Client: The target is the bacterial HTH-type transcriptional regulator NmtR: MVENDHEQISCANLLKVLADETRLAVVRQLMDGPKHVGEINESLGLEQSLLSHHLKTLREAGLVIGDRDGKAVLYSLAPEFKGSRMKDAINLGCCLISFES

The starting binder is a nanobody: QVQLVESGGGMVQPGGSLRLSCAASGFTINNYLMAWVRRAPGKGPEWVSTIHRGVDEAYYADSVKGRFTISRDNAKNTLYLQMNSLKPEDTALYYCARQTRGGFIGDVSAFDYWGQGTQVTVSS

Computed backbone of the complex, before any changes:
Amino acid sequence: MVENDHEQISCANLLKVLADETRLAVVRQLMDGPKHVGEINESLGLEQSLLSHHLKTLREAGLVIGDRDGKAVLYSLAPEFKGSRMKDAINLGCCLISFES
Amino acid sequence: QVQLVESGGGMVQPGGSLRLSCAASGFTINNYLMAWVRRAPGKGPEWVSTIHRGVDEAYYADSVKGRFTISRDNAKNTLYLQMNSLKPEDTALYYCARQTRGGFIGDVSAFDYWGQGTQVTVSS
């Protein structure tokens, strides 16, 4: 059984995770830098349990990182997915997703 | 088979330095978040540092910031912890650990494989 396959989600699975308006909006916000959960939710207005579920899905896909230091969780886009030359792009490795400004 | 083997521990005076190594086998360390965790006598595990997969971004507990540096050598499949300005409070058994997907940075419950540890003792 290959342990590495559990940590490398396929391109199709990453796209499936991003094919949700809430999760896409979260990732788009985090392209601007790290944000606390409350900051993420300012524009989304979701119940905390629902937002937590979406954030968990993003963490498990490896798209975001949560840093739990004390009571607050700071979320950021996983560093390996930041576009190197395009500020409004997510580099999935298999493809580049860019957003209109 | 996943194995993590720590080395480089020992006795050192306050203010001294040590470099810990963790040789990994059965997986490629660059594909995982890798961490150092320590356990002082009579205490539970305390997260020390994590290095991100694929890139050199690193995270540190406040108690070690500025004194400890995590790094890796992908050619040797080995994780390192450079410890400078050691204090008696740093005395602990130091473990190398691999983080599960989806865990929070600094959450010791998020590790799926651990080494057996290497002892660091800081005393005059």

How does it sit on the target?

Consultant: Nothing here is measured in a lab; structures and outcomes alike are computed predictions. Numbering is sequential along each chain, not by an antibody scheme.

In the binder's CDR3, Arg98 and Arg101 form salt bridges with target Glu3 and Glu7, respectively. The Gly102 backbone hydrogen-bonds to target Arg59, Phe104 lies against target Arg59, Gly66, Arg68 and Val73, and Ile105 pairs with a target strand. In CDR2, His52, Arg53, Val55 and Glu57 gather around the target's helical Pro79 and Glu80. In CDR1, Tyr32 rests on target Glu7.

Client: The first step puts tyrosine in place of binder Ile105. Is it predicted to bind more strongly?

Consultant: No, it is predicted to bind far more weakly. Ile105 sits against target Ile65 and Asp67, with a backbone hydrogen bond to target Gly66. With tyrosine, no reliable pose emerges. Perhaps the strand pairing depends on isoleucine's shape.

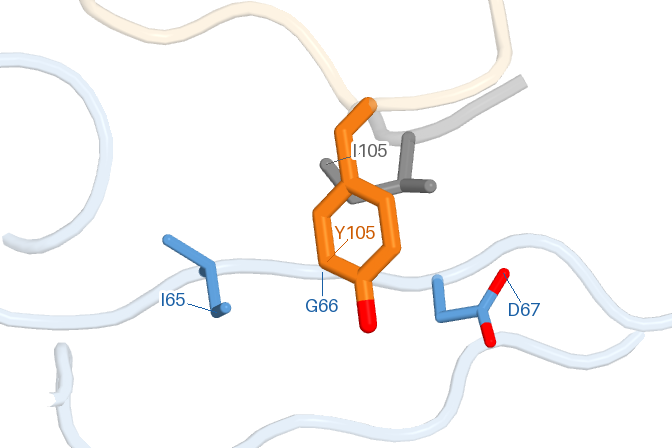
Tyrosine (orange) in place of binder Ile105 (gray), with target Ile65, Gly66 and Asp67 (blue). In every panel, a dashed line is a polar contact in that particular model; the description keeps to bonds found in a majority of the models.

Client: Sort alanine in place of binder Thr28, plus leucine in place of Thr100: stronger binder, weaker binder or no change?

Consultant: No predicted change. Position 28 goes from no steady contact to grazing target Asp5, while either residue at 100 only brushes target Glu7. Both seem peripheral. The parent, meaning the best design so far, remains the starting one.

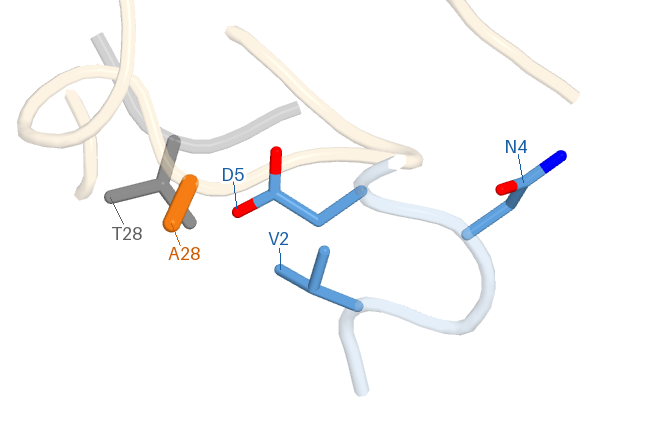
Alanine in place of binder Thr28, with target Val2, Asn4 and Asp5.

Client: Does valine in place of binder His52, with aspartate in place of Gly102, outperform the parent?

Consultant: No, it is predicted to underperform badly. In the parent, His52 touches target Ile65 and Pro79 and hydrogen-bonds to Glu80, while binder Gly102 bonds to target Arg59. The variant cannot be placed confidently, and this step cannot separate the two substitutions.

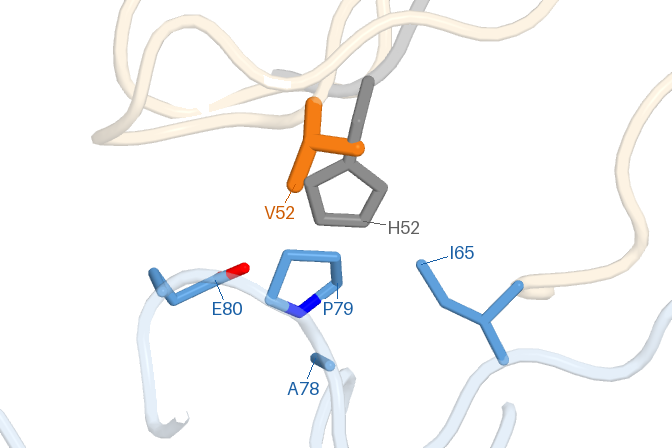
Valine in place of binder His52, with target Ile65, Pro79 and Glu80.

Client: Would tyrosine in place of binder Gly102 make a stronger or weaker candidate?

Consultant: Much weaker, the prediction suggests, with no dependable pose. Glycine has no side chain and adopts backbone angles other residues resist, which may let the loop reach target Arg59.

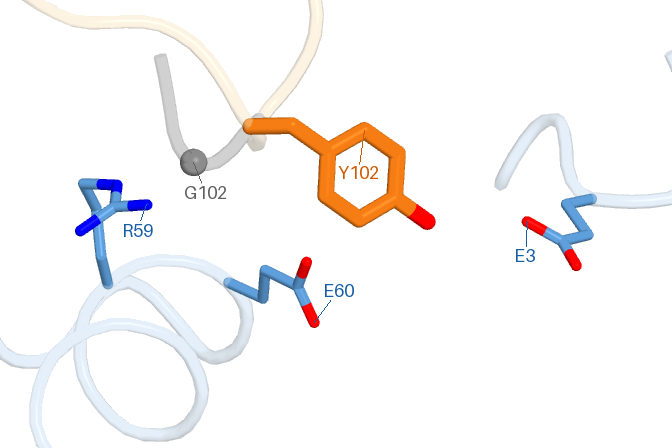
Tyrosine in place of binder Gly102, with target Glu3, Arg59 and Glu60.

Client: Up, down or flat: how does glycine in place of binder Arg101 affect binding?

Consultant: Down, as computed. Arg101 makes a salt bridge and hydrogen bonds with target Glu7 and leans on target Ile9 and Glu60. The variant's placement is uncertain. Glycine removes a positive charge suited to these acidic neighbours and may also loosen the loop.

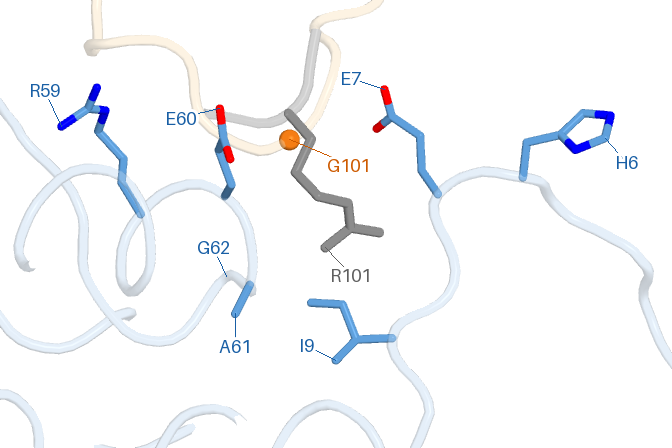
Glycine in place of binder Arg101, with target Glu7, Ile9 and Glu60.

Client: What would you expect threonine in place of binder His52 to do to binding?

Consultant: I would expect it to strengthen binding. Threonine keeps the contact with target Pro79 but gives up target Ile65 and the hydrogen bond to Glu80. Meanwhile, binder Glu57 gains a salt bridge with target Lys82, and binder Tyr59 meets target Asp67. The smaller residue may let its neighbours settle closer. This becomes the parent.

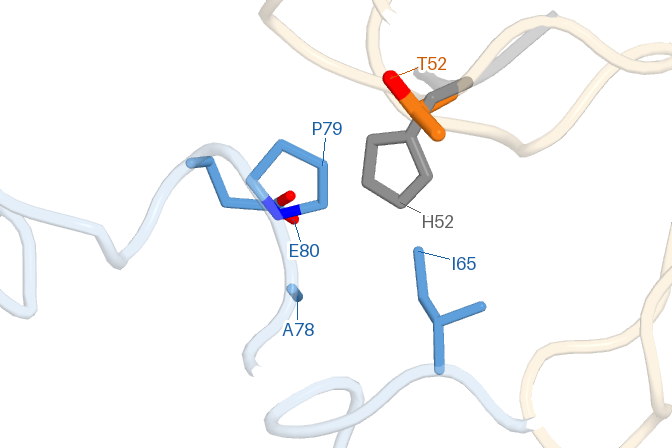
Threonine in place of binder His52, with target Ile65, Pro79 and Glu80.

Client: With aspartate alone in place of binder Gly102, is binding predicted to be stronger?

Consultant: No, it is predicted to be far weaker. Where glycine bonds to target Arg59, aspartate leaves no trustworthy pose, despite a charge opposite to arginine's. This substitution could therefore account for the earlier paired loss, leaving the effect of binder Val52 unknown.

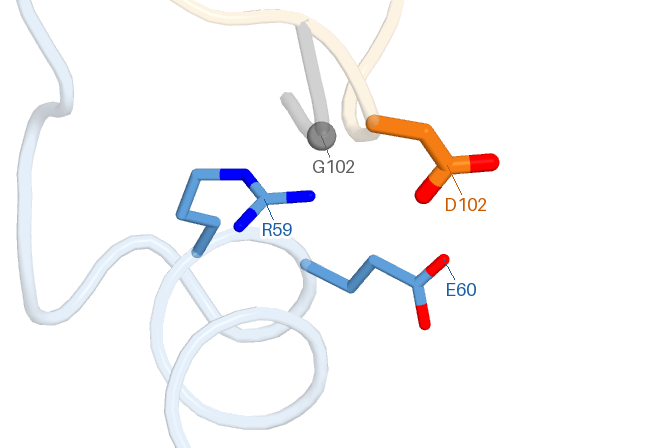
Aspartate in place of binder Gly102, laid onto the parent's pose, with target Arg59 and Glu60.

Client: How would you sort lysine in place of binder Arg53, with threonine in place of Tyr59: stronger, weaker or no change?

Consultant: No change in modelled binding. Lysine preserves the salt bridge with target Glu80 but loses arginine's contacts with target Gly62, and threonine only skims target Asp67. Binder Arg101 leaves target Glu60, while binder Asn31, Val55 and Ile105 gain contacts with target Gln8, Glu80 and Arg68, respectively. Gains may offset losses. Neither substitution is kept.

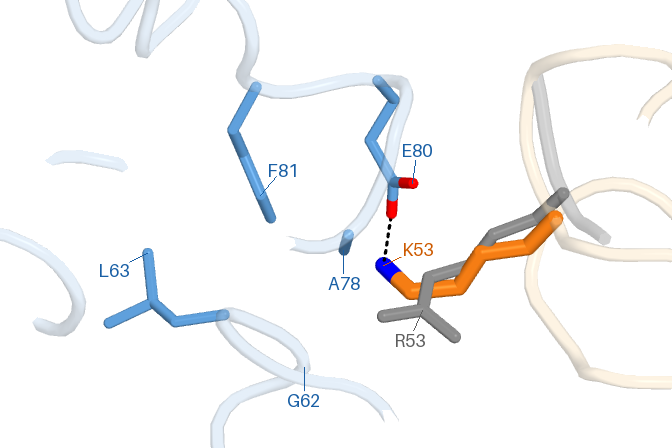
Lysine in place of binder Arg53, with target Gly62 and Glu80.

Client: Does valine in place of binder Phe27, with phenylalanine in place of Leu33, outperform the parent?

Consultant: Yes, it is predicted to outperform it. Phe33 rests against target Ile65, which leucine hardly reaches, and Val27 gains a faint touch on target Asp5. Binder Tyr32 now contacts that aspartate and hydrogen-bonds to its backbone, and binder Ile105 adds a backbone bond to target Arg68, though binder Arg53 loses its packing against target Glu80. Better hydrophobic cover of Ile65 is a plausible reason, but neither substitution can be credited alone. Both carry forward.

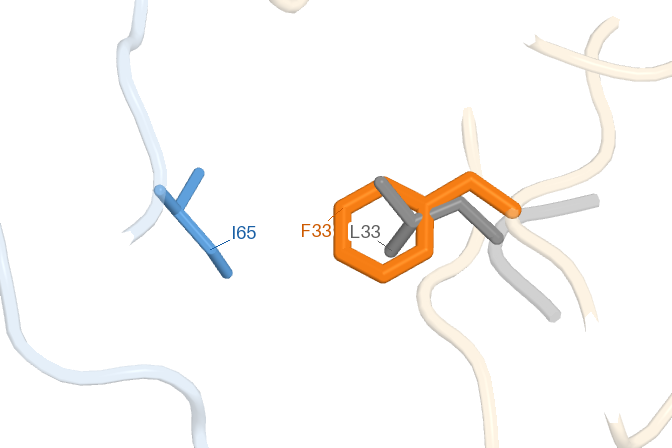
Phenylalanine in place of binder Leu33, with target Ile65.

Client: Is the candidate stronger or weaker with tryptophan in place of binder Asp107?

Consultant: Far weaker, by prediction, and without a convincing pose. Asp107 only grazes target Arg68, so direct contacts explain little. Its charge may complement that arginine, or tryptophan may disturb CDR3's shape.

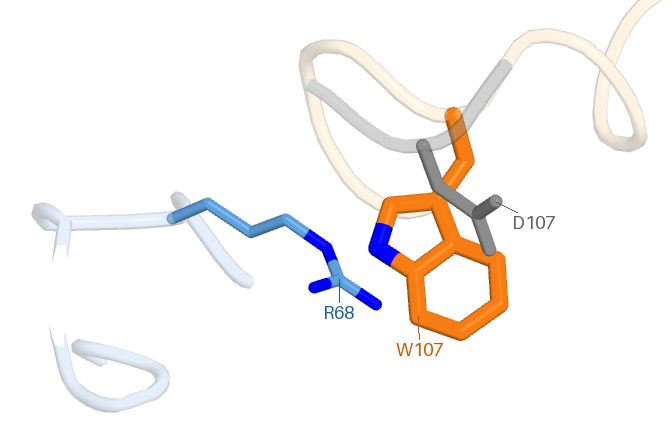
Tryptophan in place of binder Asp107, with target Arg68.

Client: Up, down or flat for isoleucine in place of binder Phe104?

Consultant: Predicted binding goes up. In the parent, phenylalanine contacts target Arg59, Gly66 and Val73. Isoleucine keeps Arg59 and Val73 and exchanges Gly66 for Asp67 and Arg68. A compact, branched hydrophobic residue may fit this strand surface better than a flat ring. Ile104 joins the parent.

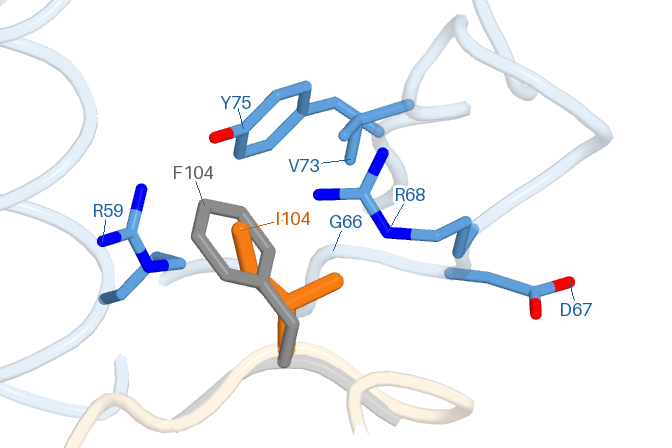
Isoleucine in place of binder Phe104, with target Arg59, Gly66, Asp67, Arg68 and Val73.

Client: What should tryptophan in place of binder Tyr59 do to binding, if anything?

Consultant: Probably nothing, going by the prediction. Either ring lies against target Ile65 and Asp67, and binder Val55 loses contact with target Glu80. The larger ring seems to add nothing, so Tyr59 stays.

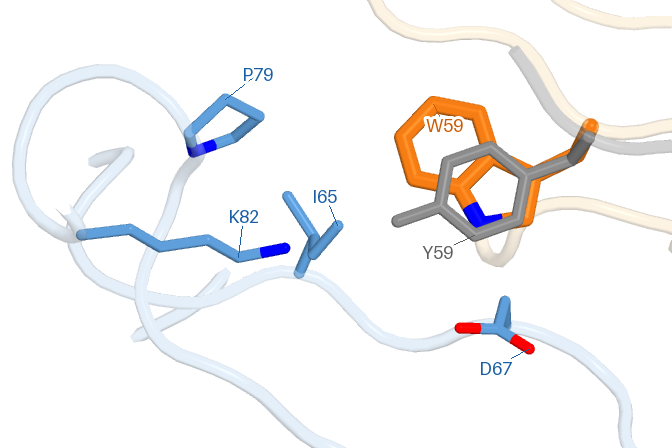
Tryptophan in place of binder Tyr59, with target Ile65, Asp67, Pro79 and Lys82.

Client: Is glutamate in place of binder Gly102 predicted to give stronger binding?

Consultant: No, predicted binding is far weaker. The parent's backbone bond to target Arg59 gives way to an uncertain pose. Repulsion from target Glu60 could contribute, but uncharged tyrosine also fares badly, so limited room or backbone geometry is the likelier shared cause.

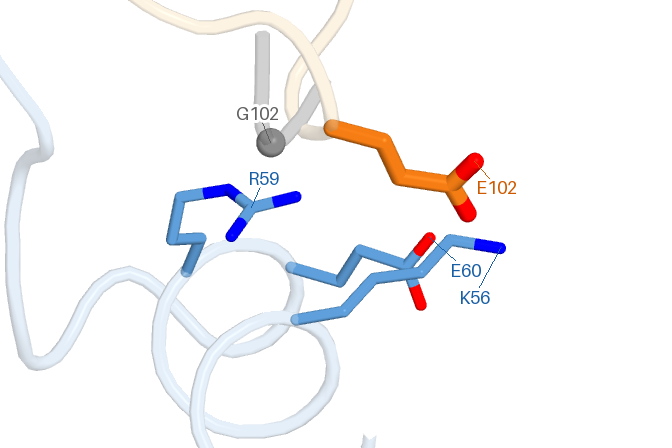
Glutamate in place of binder Gly102, laid onto the parent's pose, with target Lys56, Arg59 and Glu60.

Client: Sort phenylalanine in place of both binder Thr52 and Ile104: stronger, weaker or no change?

Consultant: A much weaker binder, as modelled. Phe52 adds target Ile65 to its Pro79 contact, but binder Glu57 comes off that proline. Phe104 trades target Asp67 for Gly66. Reversing the earlier gain at 104 probably contributes, and bulk at 52 may crowd CDR2, but their shares are unknown.

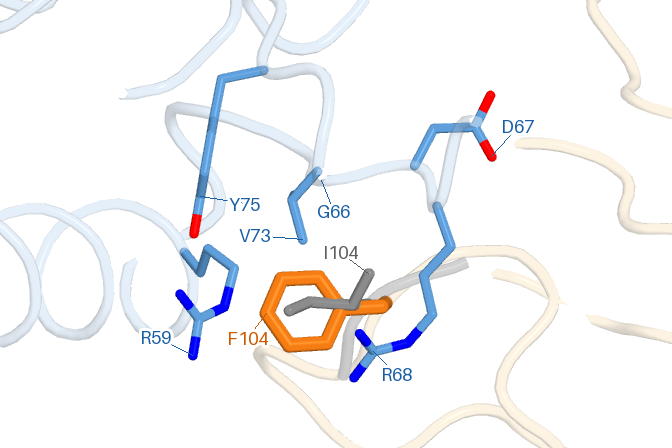
Phenylalanine in place of binder Ile104, with target Arg59, Gly66, Asp67, Arg68 and Val73.

Client: Does leucine in place of binder Ile105 outperform the parent?

Consultant: No, its computed binding falls far short. Leucine retains the backbone bonds to target Gly66 and Arg68 and even adds contact with target Asp67, so the contacts do not explain the loss. Isoleucine branches next to the backbone, which favors an extended strand. Leucine and tyrosine both lack that branch, a possible common cause.

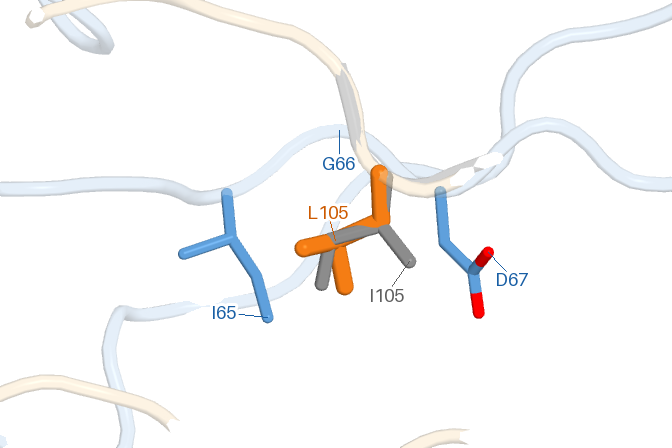
Leucine in place of binder Ile105, with target Ile65, Gly66 and Asp67.

Client: Would arginine in place of binder Gly26 make a stronger or weaker candidate?

Consultant: Neither; it is predicted to be equivalent. Glycine brushes target Met1 and Glu3, whereas arginine lies against target Val2. This end of the target is probably flexible, so contact there may be worth little. The parent stands.

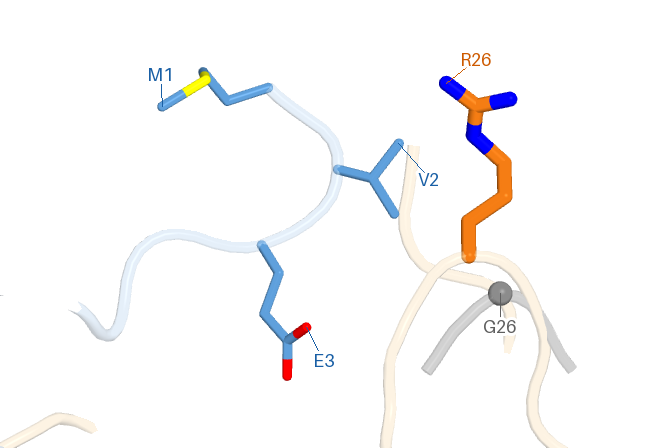
Arginine in place of binder Gly26, with target Met1, Val2 and Glu3.

Client: Up, down or flat for glutamine in place of binder Glu57, with tryptophan in place of Gly102?

Consultant: Sharply down, in the prediction. Neutral glutamine still touches target Pro79 but loses the salt bridge to target Lys82. Trp102 keeps the backbone bond to target Arg59 and meets target Glu60, which binder Arg101 no longer lies against. Either substitution could hurt, though the other results at 102 make tryptophan a suspect.

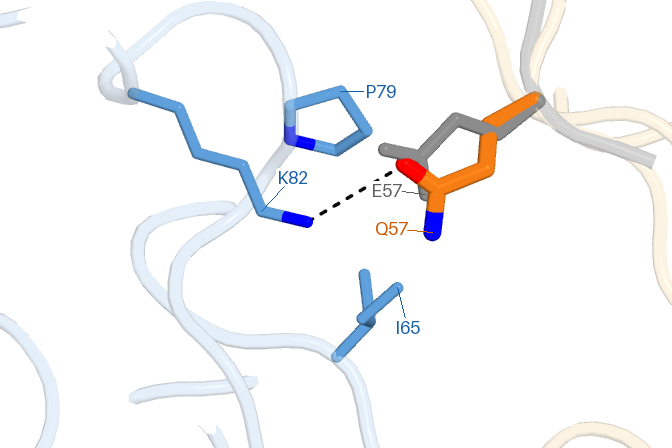
Glutamine in place of binder Glu57, with target Ile65, Pro79 and Lys82.

Client: What would you expect from histidine in place of binder Arg98?

Consultant: I would expect much weaker binding. The salt bridge to target Glu3 disappears, histidine finds no lasting contact, and the pose shifts. Shorter and mostly neutral, histidine probably lacks both the reach and the charge.

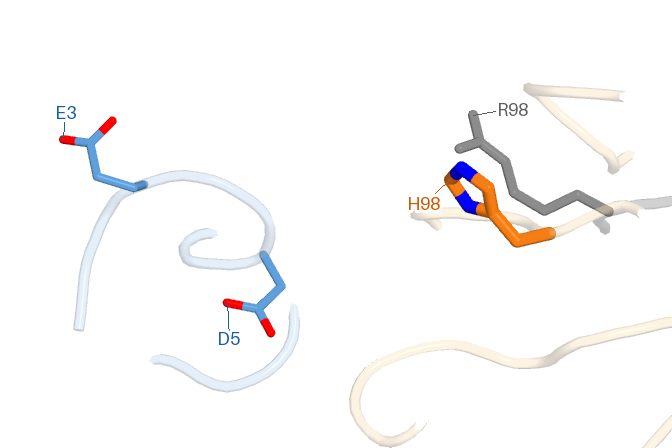
Histidine in place of binder Arg98, with target Glu3 and Asp5.

Client: Which design comes out best overall?

Consultant: This one: QVQLVESGGGMVQPGGSLRLSCAASGVTINNYFMAWVRRAPGKGPEWVSTITRGVDEAYYADSVKGRFTISRDNAKNTLYLQMNSLKPEDTALYYCARQTRGGIIGDVSAFDYWGQGTQVTVSS

It carries valine in place of Phe27, phenylalanine in place of Leu33, threonine in place of His52 and isoleucine in place of Phe104. It is predicted to bind far better than the start, with moderate confidence in the modelled interface.

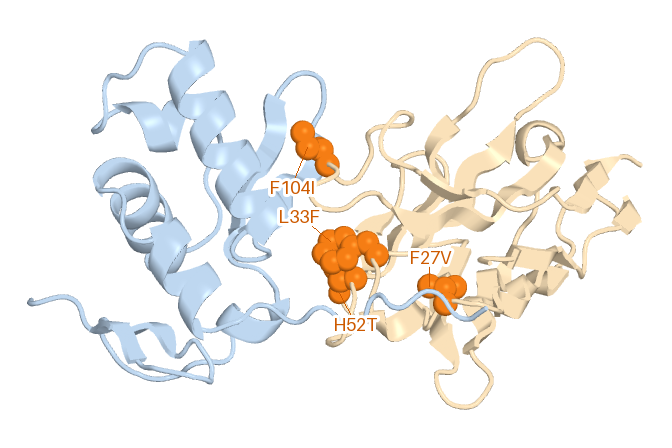
The final complex, with the target pale blue, the binder pale orange and side chains that differ from the start as orange spheres.

Client: What does this target want from a binder?

Consultant: The predictions favor a CDR3 with glycine at 102 beside target Arg59, a compact hydrophobic residue at 104 against the target's strands, and isoleucine at 105, pairing its backbone with target Gly66 and Arg68. They also favor complementary charges: binder Arg98 and Arg101 for target Glu3 and Glu7 and, less directly supported, a positive residue at binder 53 for target Glu80 and binder Glu57 for target Lys82.

Around target Ile65 and Pro79, they favor a small threonine at binder 52 with aromatic rings at 33 and 59, although Phe33 is only seen together with Val27 and the ring at 59 may be dispensable.

They argue against bulky or acidic residues at binder 102, even a leucine at 105, tryptophan at 107, and removing Arg98 or Arg101. The substitutions tried at the peripheral positions 26, 28 and 100 bring no predicted gain.